Researcher: The target is a bacterial protein of the MoaD/ThiS family, and the binder is a nanobody.

Target sequence: MIRIIGHGILSRFACELEIDRPILLGELVERIGMSPDLVKDVVFVKGHFVIDGSTVIKDGDEIHLFLVMCGG

Starting nanobody: EVQLVESGGGLVQAGGSLRLSCAASGFISNILEDTWYRQAPGKEREWVAAIDSGGNTDYADSVKGRFTISRDNSKNTVYLQMNSLKPEDTAVYYCNVWVMYHDLRVTPYWGQGTQVTVSS

The two are predicted to dock like this:
């Protein structure tokens, strides 16, 4: 079970996902339906560090989503 | 390290107003989100309001229209303006801040809380 915690307006992406094998963050992002344009403005965090699309996500991982925008 | 100090709590009659402050000090980098929580005796901690790095705000239904969250980036301080206070708002109010550092570490910090008591 992967846990997604969306902060602020990203709370609409909050969910728990079953996986049978490790997957990349980029694949996870597609599964939760986040548009490529939105992804550019989102900081993804695992284990107190920012991660990217090539980061491997494993069963039990908790992913935090933060919106970070310049100029609104 | 970051230290958070809440202030502005106190005793107020129903219908009154209070303004809470959460001042951040220490080694502060990029603030991703500021959030206010509250906890009444015998109850679970409740999310109240949040403001993100872009200034977008969100509120719990129970406080919407009465509470306003704002941020002064020059002072690293977040405010919660509480109007039309009700006895049900009585709680310890906590500030939570998520900070991102230049080496991409992300850390949540919590204040010690400030008591708000609303008498009927």
């Amino acid at each position: 079970m992967i846990r997604i915690i969306g902060h602020g307006i990203l709370s609409r992406f909050a969910c728990e996902l079953e996986i049978d094998r490790p997957i990349l963050l980029g694949e996870l992002v597609e599964r939760i339906g986040m548009s490529p344009d939105l992804v550019k403005d989102v900081v993804f965090v695992k284990g107190h560090f920012v991660i990217d699309g090539s980061t491997v996500i494993k069963d039990g991982d908790e992913i935090h989503l933060f919106l970070v925008m310049c100029g609104g | 390290e970051v230290q958070l100090v809440e202030s502005g709590g106190g005793l107020v009659q129903a219908g009154g107003s209070l303004r809470l402050s959460c001042a951040a000090s220490g080694f502060i980098s990029n603030i991703l989100e500021d959030t206010w929580y509250r906890q009444a005796p015998g109850k679970e901690r409740e999310w109240v309001a949040a403001i993100d790095s872009g200034g977008n705000t969100d509120y719990a239904d129970s406080v919407k229209g009465r509470f306003t969250i704002s941020r002064d980036n020059s002072k690293n301080t977040v405010y919660l303006q509480m109007n039309s206070l009700k006895p049900e708002d009585t709680a310890v109010y906590y500030c939570n801040v998520w900070v991102m550092y230049h080496d991409l570490r992300v850390t949540p910090y919590w204040g010690q809380g400030t008591q708000v008591t609303v008498s009927s």

What is the site like?

Modeller: It is largely hydrophobic, running from the target's strand residues His7, Val43, Val45, His64, Phe66 and Leu67 out to Gly8, Ile9 and the loops Gly47–Val50 and Val68–Cys70. All structures and changes in binding here are predictions, not measurements. Numbering is sequential along each chain, with no antibody scheme.

Researcher: Mutations are always in the nanobody, and the baseline is the best design so far. How does a trial of Leu32→Phe, Asp52→Asn and Leu104→Phe fare?

Modeller: Leu32 in CDR1 rests on target Phe66, Asp52 in CDR2 grazes target Leu67, and Leu104 in CDR3 meets target Val50 through packing and a backbone hydrogen bond. The variant scores far below the baseline. It has no reliable pose, so contacts cannot show which mutation is responsible.

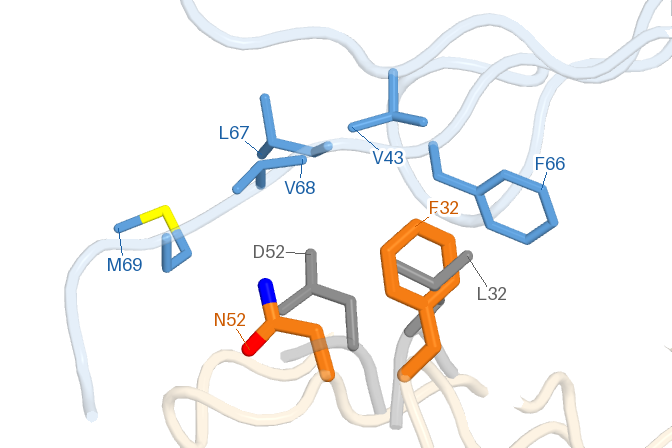
Leu32→Phe and Asp52→Asn near target Phe66 and Leu67, with old side chains gray, new ones orange and target residues blue. Throughout, dashed lines are the polar contacts of just the one model drawn; some don't hold up in repeat predictions, and the text doesn't count them.

Researcher: What about Asn30→Phe?

Modeller: Asn30, in CDR1, has no lasting contact with the target. This trial scores above the baseline and replaces it. Phe30 lies against target Val68, probably burying hydrophobic surface that the small, polar asparagine leaves uncovered.

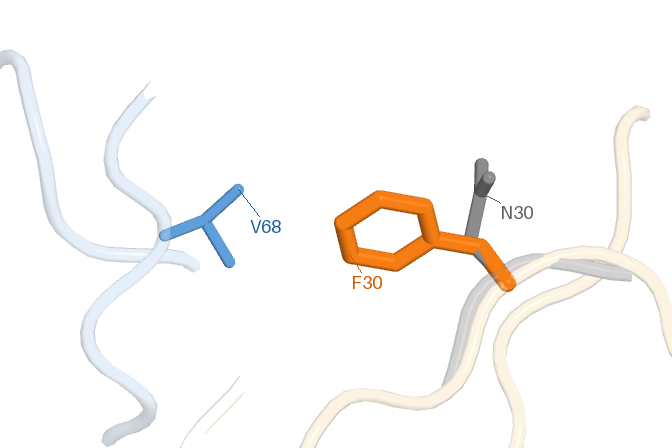
Asn30→Phe beside target Val68.

Researcher: And Asp58→Phe with Thr107→Ile?

Modeller: Asp58 in CDR2 just brushes target Gly8, while Thr107 in CDR3 has no steady partner. The pair scores above the baseline, and both are kept. Phe58 covers target Gly8 and Ile9, and Ile107 meets target His48. Glycine leaves room for a ring to approach, which may suit Phe58, but either mutation could supply the gain.

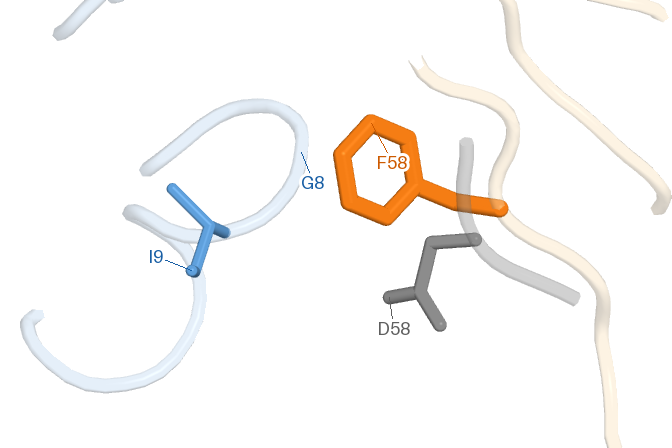
Asp58→Phe beside target Gly8 and Ile9.

Researcher: What does Arg105→Tyr do?

Modeller: Arg105, in CDR3, leans on target Phe49. The variant scores about level with the baseline, so arginine stays. Tyrosine also meets Phe49, but Leu104 loses its packing on target Val50, as does Ile107 on target His48. Those losses may offset any benefit from pairing aromatic rings.

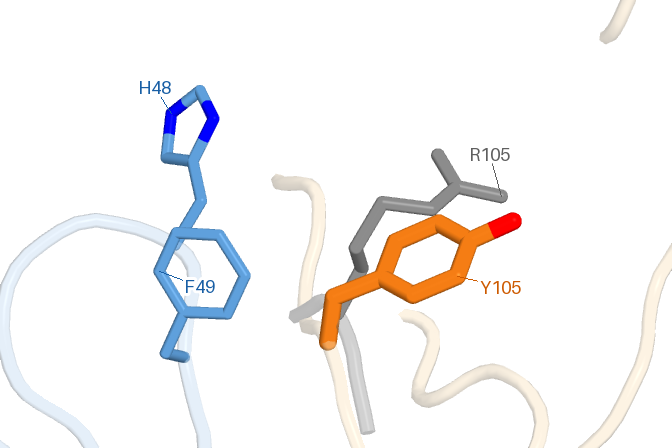
Arg105→Tyr near target His48 and Phe49.

Researcher: How about Trp98→Met, Arg105→Leu and Val106→Tyr, all in CDR3?

Modeller: Trp98 spans target His7, His64 and Phe66, and Arg105 meets target Phe49. Val106 sits on target Val45 and shares a backbone hydrogen bond with target His48. This trial scores far below the baseline, with no dependable pose. Losing the broad tryptophan ring or crowding position 106 could be the cause, though the effects cannot be separated.

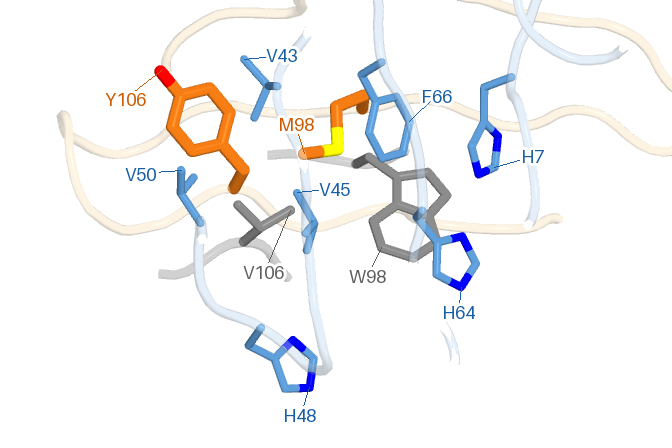
Val106→Tyr and Trp98→Met among target His7, Val45, His48, His64 and Phe66.

Researcher: And Leu32→His with Asn56→Ser?

Modeller: Leu32 contacts target Phe66, and Asn56 in CDR2 skims target Met69. Together the mutations score far below the baseline. No trustworthy pose emerges, so it is only a guess that polar histidine suits the phenylalanine ring less well than leucine does.

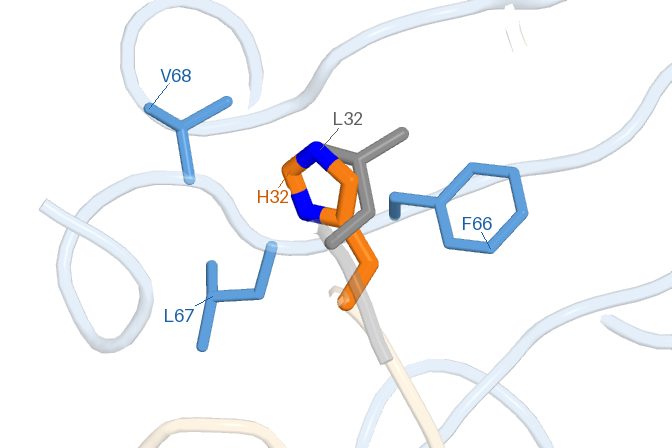
Leu32→His near target Phe66, Leu67 and Val68.

Researcher: What happens with Phe30→Leu, Leu32→Thr and Ile107→Val?

Modeller: The old residues touch target Val68, Phe66 and His48, respectively. The result scores far below the baseline. Thr32 still reaches Phe66, but Leu30 and Val107 have no steady contacts. Elsewhere, Glu33 loses target Phe66 and Met100 loses target Val50, while Val106 picks up target Phe66 and Pro108 target His48. The smaller side chains probably fill the interface less well.

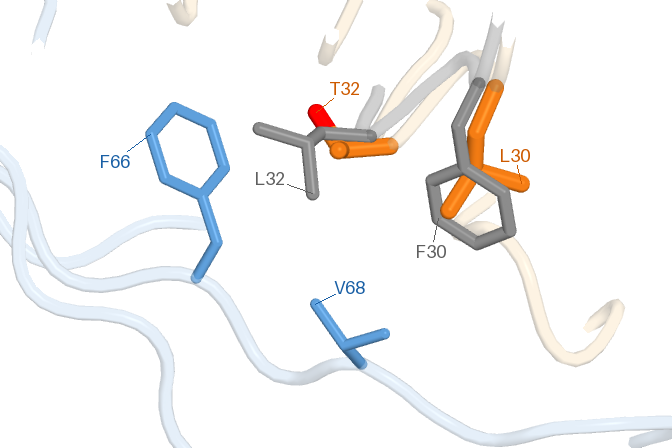
Leu32→Thr and Phe30→Leu near target Phe66 and Val68.

Researcher: What of Ser29→Asp, Ser53→Ala and Gly54→Val?

Modeller: Ser29 in CDR1 and Gly54 in CDR2 lack stable contacts, and Ser53 lightly touches target Leu67, Val68 and Met69. This combination scores above the baseline, and all three carry forward. Ala53 settles on target Val68, and Val54 on Val68 and Met69, while Asp29 still has no partner. Nonpolar packing against this hydrophobic loop is the likeliest explanation.

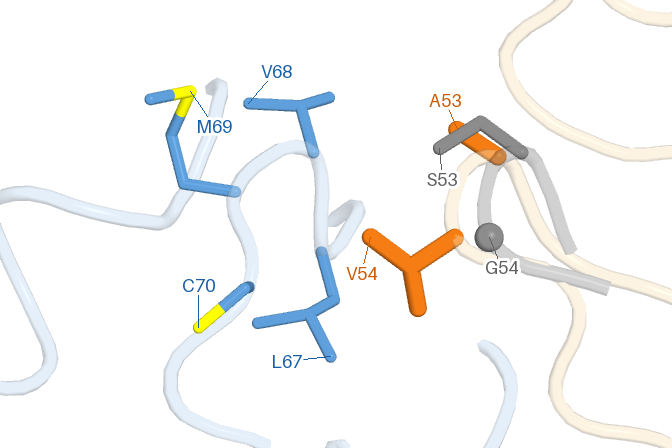
Gly54→Val and Ser53→Ala along target Leu67, Val68, Met69 and Cys70.

Researcher: And Val106→Met alone?

Modeller: Val106 rests on target Val45, with its backbone bonded to target His48. Methionine scores far below the baseline. It keeps both contacts and adds target Phe66, while Leu32 gains target Val68 and Trp98 loses target His7. The longer chain may displace its neighbours, and valine's branching may better support the extended backbone. Extra contacts need not mean a better fit.

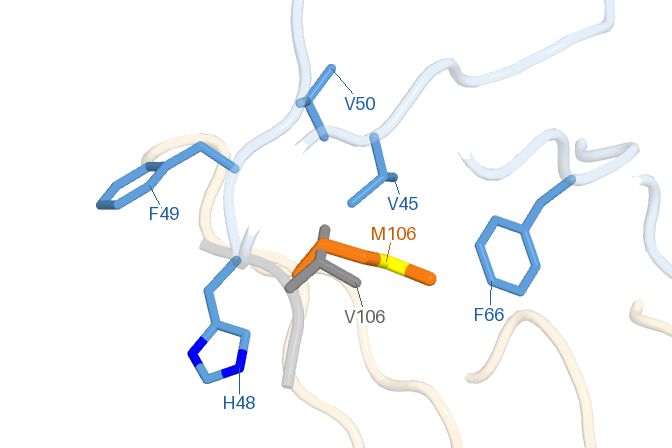
Val106→Met near target Val45, His48 and Phe66.

Researcher: How do Val99→Ile and Leu104→Gly fare?

Modeller: Val99 in CDR3 makes no steady contact, whereas Leu104 holds target Val50 by side chain and backbone. The trial scores roughly even with the baseline, which stands. Ile99 finds no partner, and Gly104 keeps only the hydrogen bond, suggesting that the leucine side chain is dispensable.

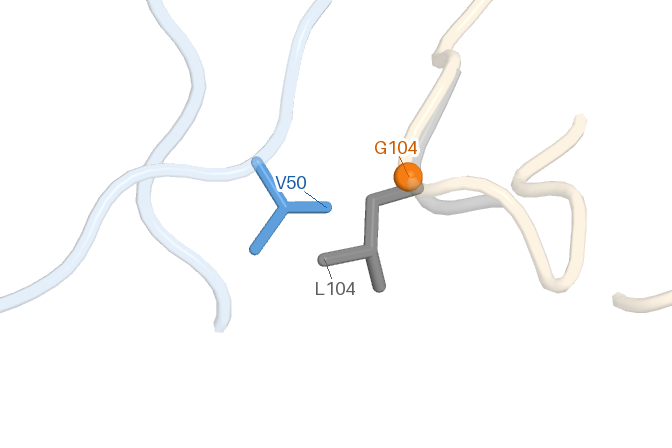
Leu104→Gly beside target Val50.

Researcher: What about Arg105→His?

Modeller: Arg105 lies against target Phe49. Histidine scores on a par with the baseline and is not adopted. It touches both His48 and Phe49 on the target. Together with the tyrosine result, this suggests that arginine's charge is not essential.

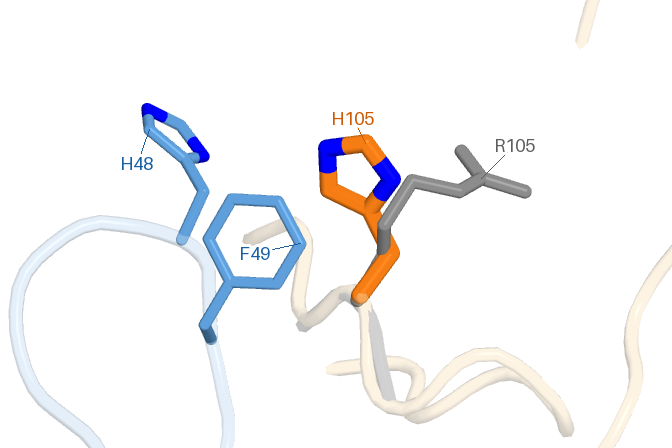
Arg105→His near target His48 and Phe49.

Researcher: And Val54→Gly with Leu104→Gly?

Modeller: Val54 covers target Val68 and Met69, and Leu104 engages target Val50. This pair scores below the baseline. Gly54 only grazes Met69, while Gly104 retains its backbone bond. Since Leu104→Gly is tolerated alongside Val99→Ile, the lost Val54 packing is the probable cause.

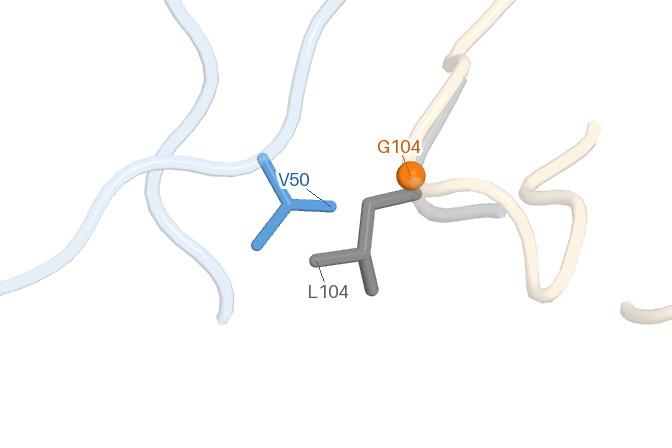
Leu104→Gly next to target Val50.

Researcher: What comes of Asp52→Arg, Leu104→Arg and Val106→Ala?

Modeller: Asp52 brushes target Leu67, Leu104 meets target Val50, and Val106 contacts target Val45 and His48. The variant scores far below the baseline. Arg52 lies against Leu67 and hydrogen-bonds to its backbone, and the other two positions keep their contacts. Pro108 gains target His48, but Val54 loses target Val68. Arg52 may disturb CDR2, or alanine may underfill valine's space; the contacts do not settle it.

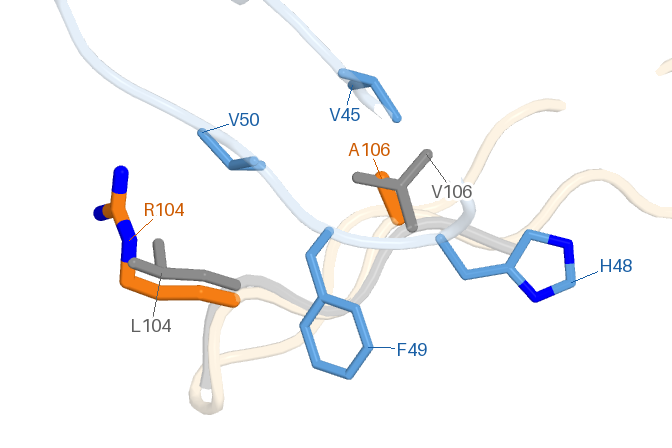
Val106→Ala and Leu104→Arg near target Val45, His48 and Val50.

Researcher: How about Asp52→Asn with Leu104→Ile?

Modeller: Asp52 skims target Leu67, and Leu104 rests on target Val50. These mutations score below the baseline. Asn52 keeps the faint contact, and Ile104 keeps the backbone bond without the packing. Glycine at 104 loses that packing at no apparent cost, so suspicion falls on Asn52, though its contacts offer no explanation.

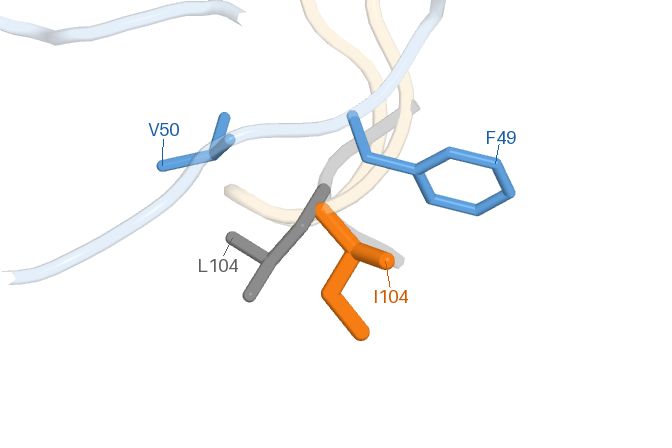
Leu104→Ile near target Phe49 and Val50.

Researcher: And Asn56→Leu with Leu104→Thr?

Modeller: Asn56 now just reaches target Leu67, and Leu104 still sits on target Val50. The design scores above the baseline and takes its place. Leu56 lightly touches target Ile9 and Leu67, and Thr104 keeps only the backbone bond. Leucine may suit those nonpolar neighbours, and threonine favors extended backbones, but neither can be credited alone.

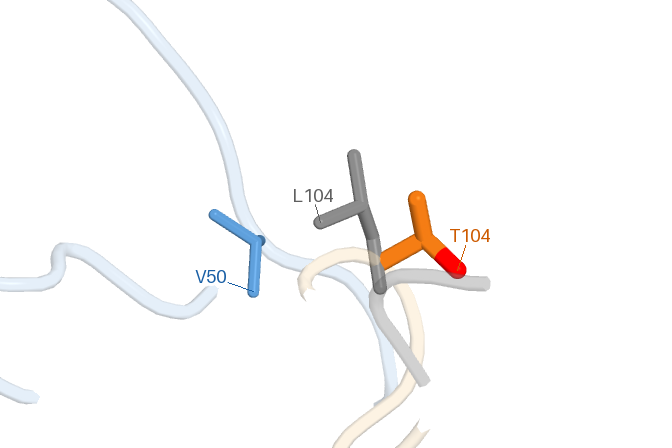
Leu104→Thr beside target Val50.

Researcher: What about Asp52→Phe with Thr104→Val?

Modeller: Asp52 grazes target Leu67, and Thr104 pairs with the backbone of target Val50. The trial scores far below the baseline. Phe52 reaches target His7 and Gly8, and Val104 keeps the bond and adds target Phe49. However, Phe30 and Ala53 both lose target Val68, so the bulky ring may be levering them away.

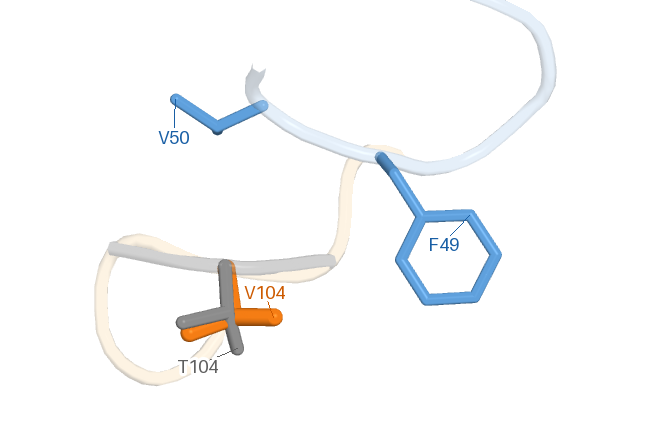
Thr104→Val near target Phe49 and Val50.

Researcher: Which design is best overall?

Modeller: It carries Ser29→Asp, Asn30→Phe, Ser53→Ala, Gly54→Val, Asn56→Leu, Asp58→Phe, Leu104→Thr and Thr107→Ile. It scores far above the starting nanobody, and its interface is predicted with confidence.

Final sequence: EVQLVESGGGLVQAGGSLRLSCAASGFIDFILEDTWYRQAPGKEREWVAAIDAVGLTFYADSVKGRFTISRDNSKNTVYLQMNSLKPEDTAVYYCNVWVMYHDTRVIPYWGQGTQVTVSS

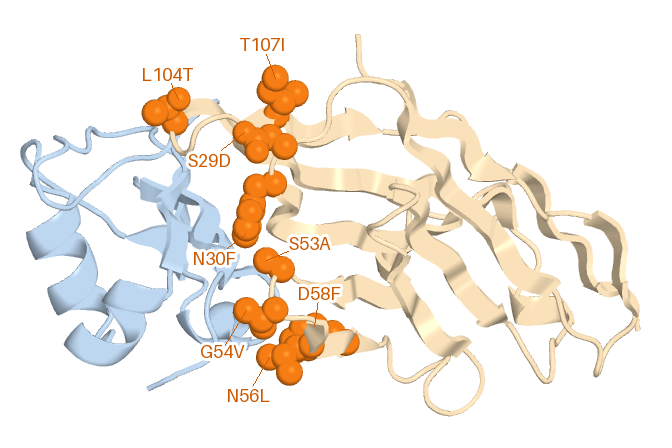
The whole final complex, with the target pale blue, the nanobody pale orange and side chains that differ from the start as orange spheres.

Researcher: So what does this target want from a binder?

Modeller: The predictions favor keeping a closely fitted core. Leu32, Glu33 and Trp98 surround target Phe66, Glu33 hydrogen-bonds to target His7, Met100 covers target Val43 and Val50, and a compact Val106 sits on target Val45. The backbones of positions 104 and 106 pair with target Val50 and His48. There is more freedom in the side chain at 104, and arginine, tyrosine or histidine can serve at 105.

Around that core, they favor added nonpolar cover: Phe30 on target Val68, small hydrophobic residues at 53 and 54 along the same loop, and probably Phe58 over target Gly8 and Ile9. They disfavor resizing Val106, most clearly to methionine. Every trial that replaces Leu32 or Asp52 also scores below its baseline, so both are best retained, although neither is ever changed alone.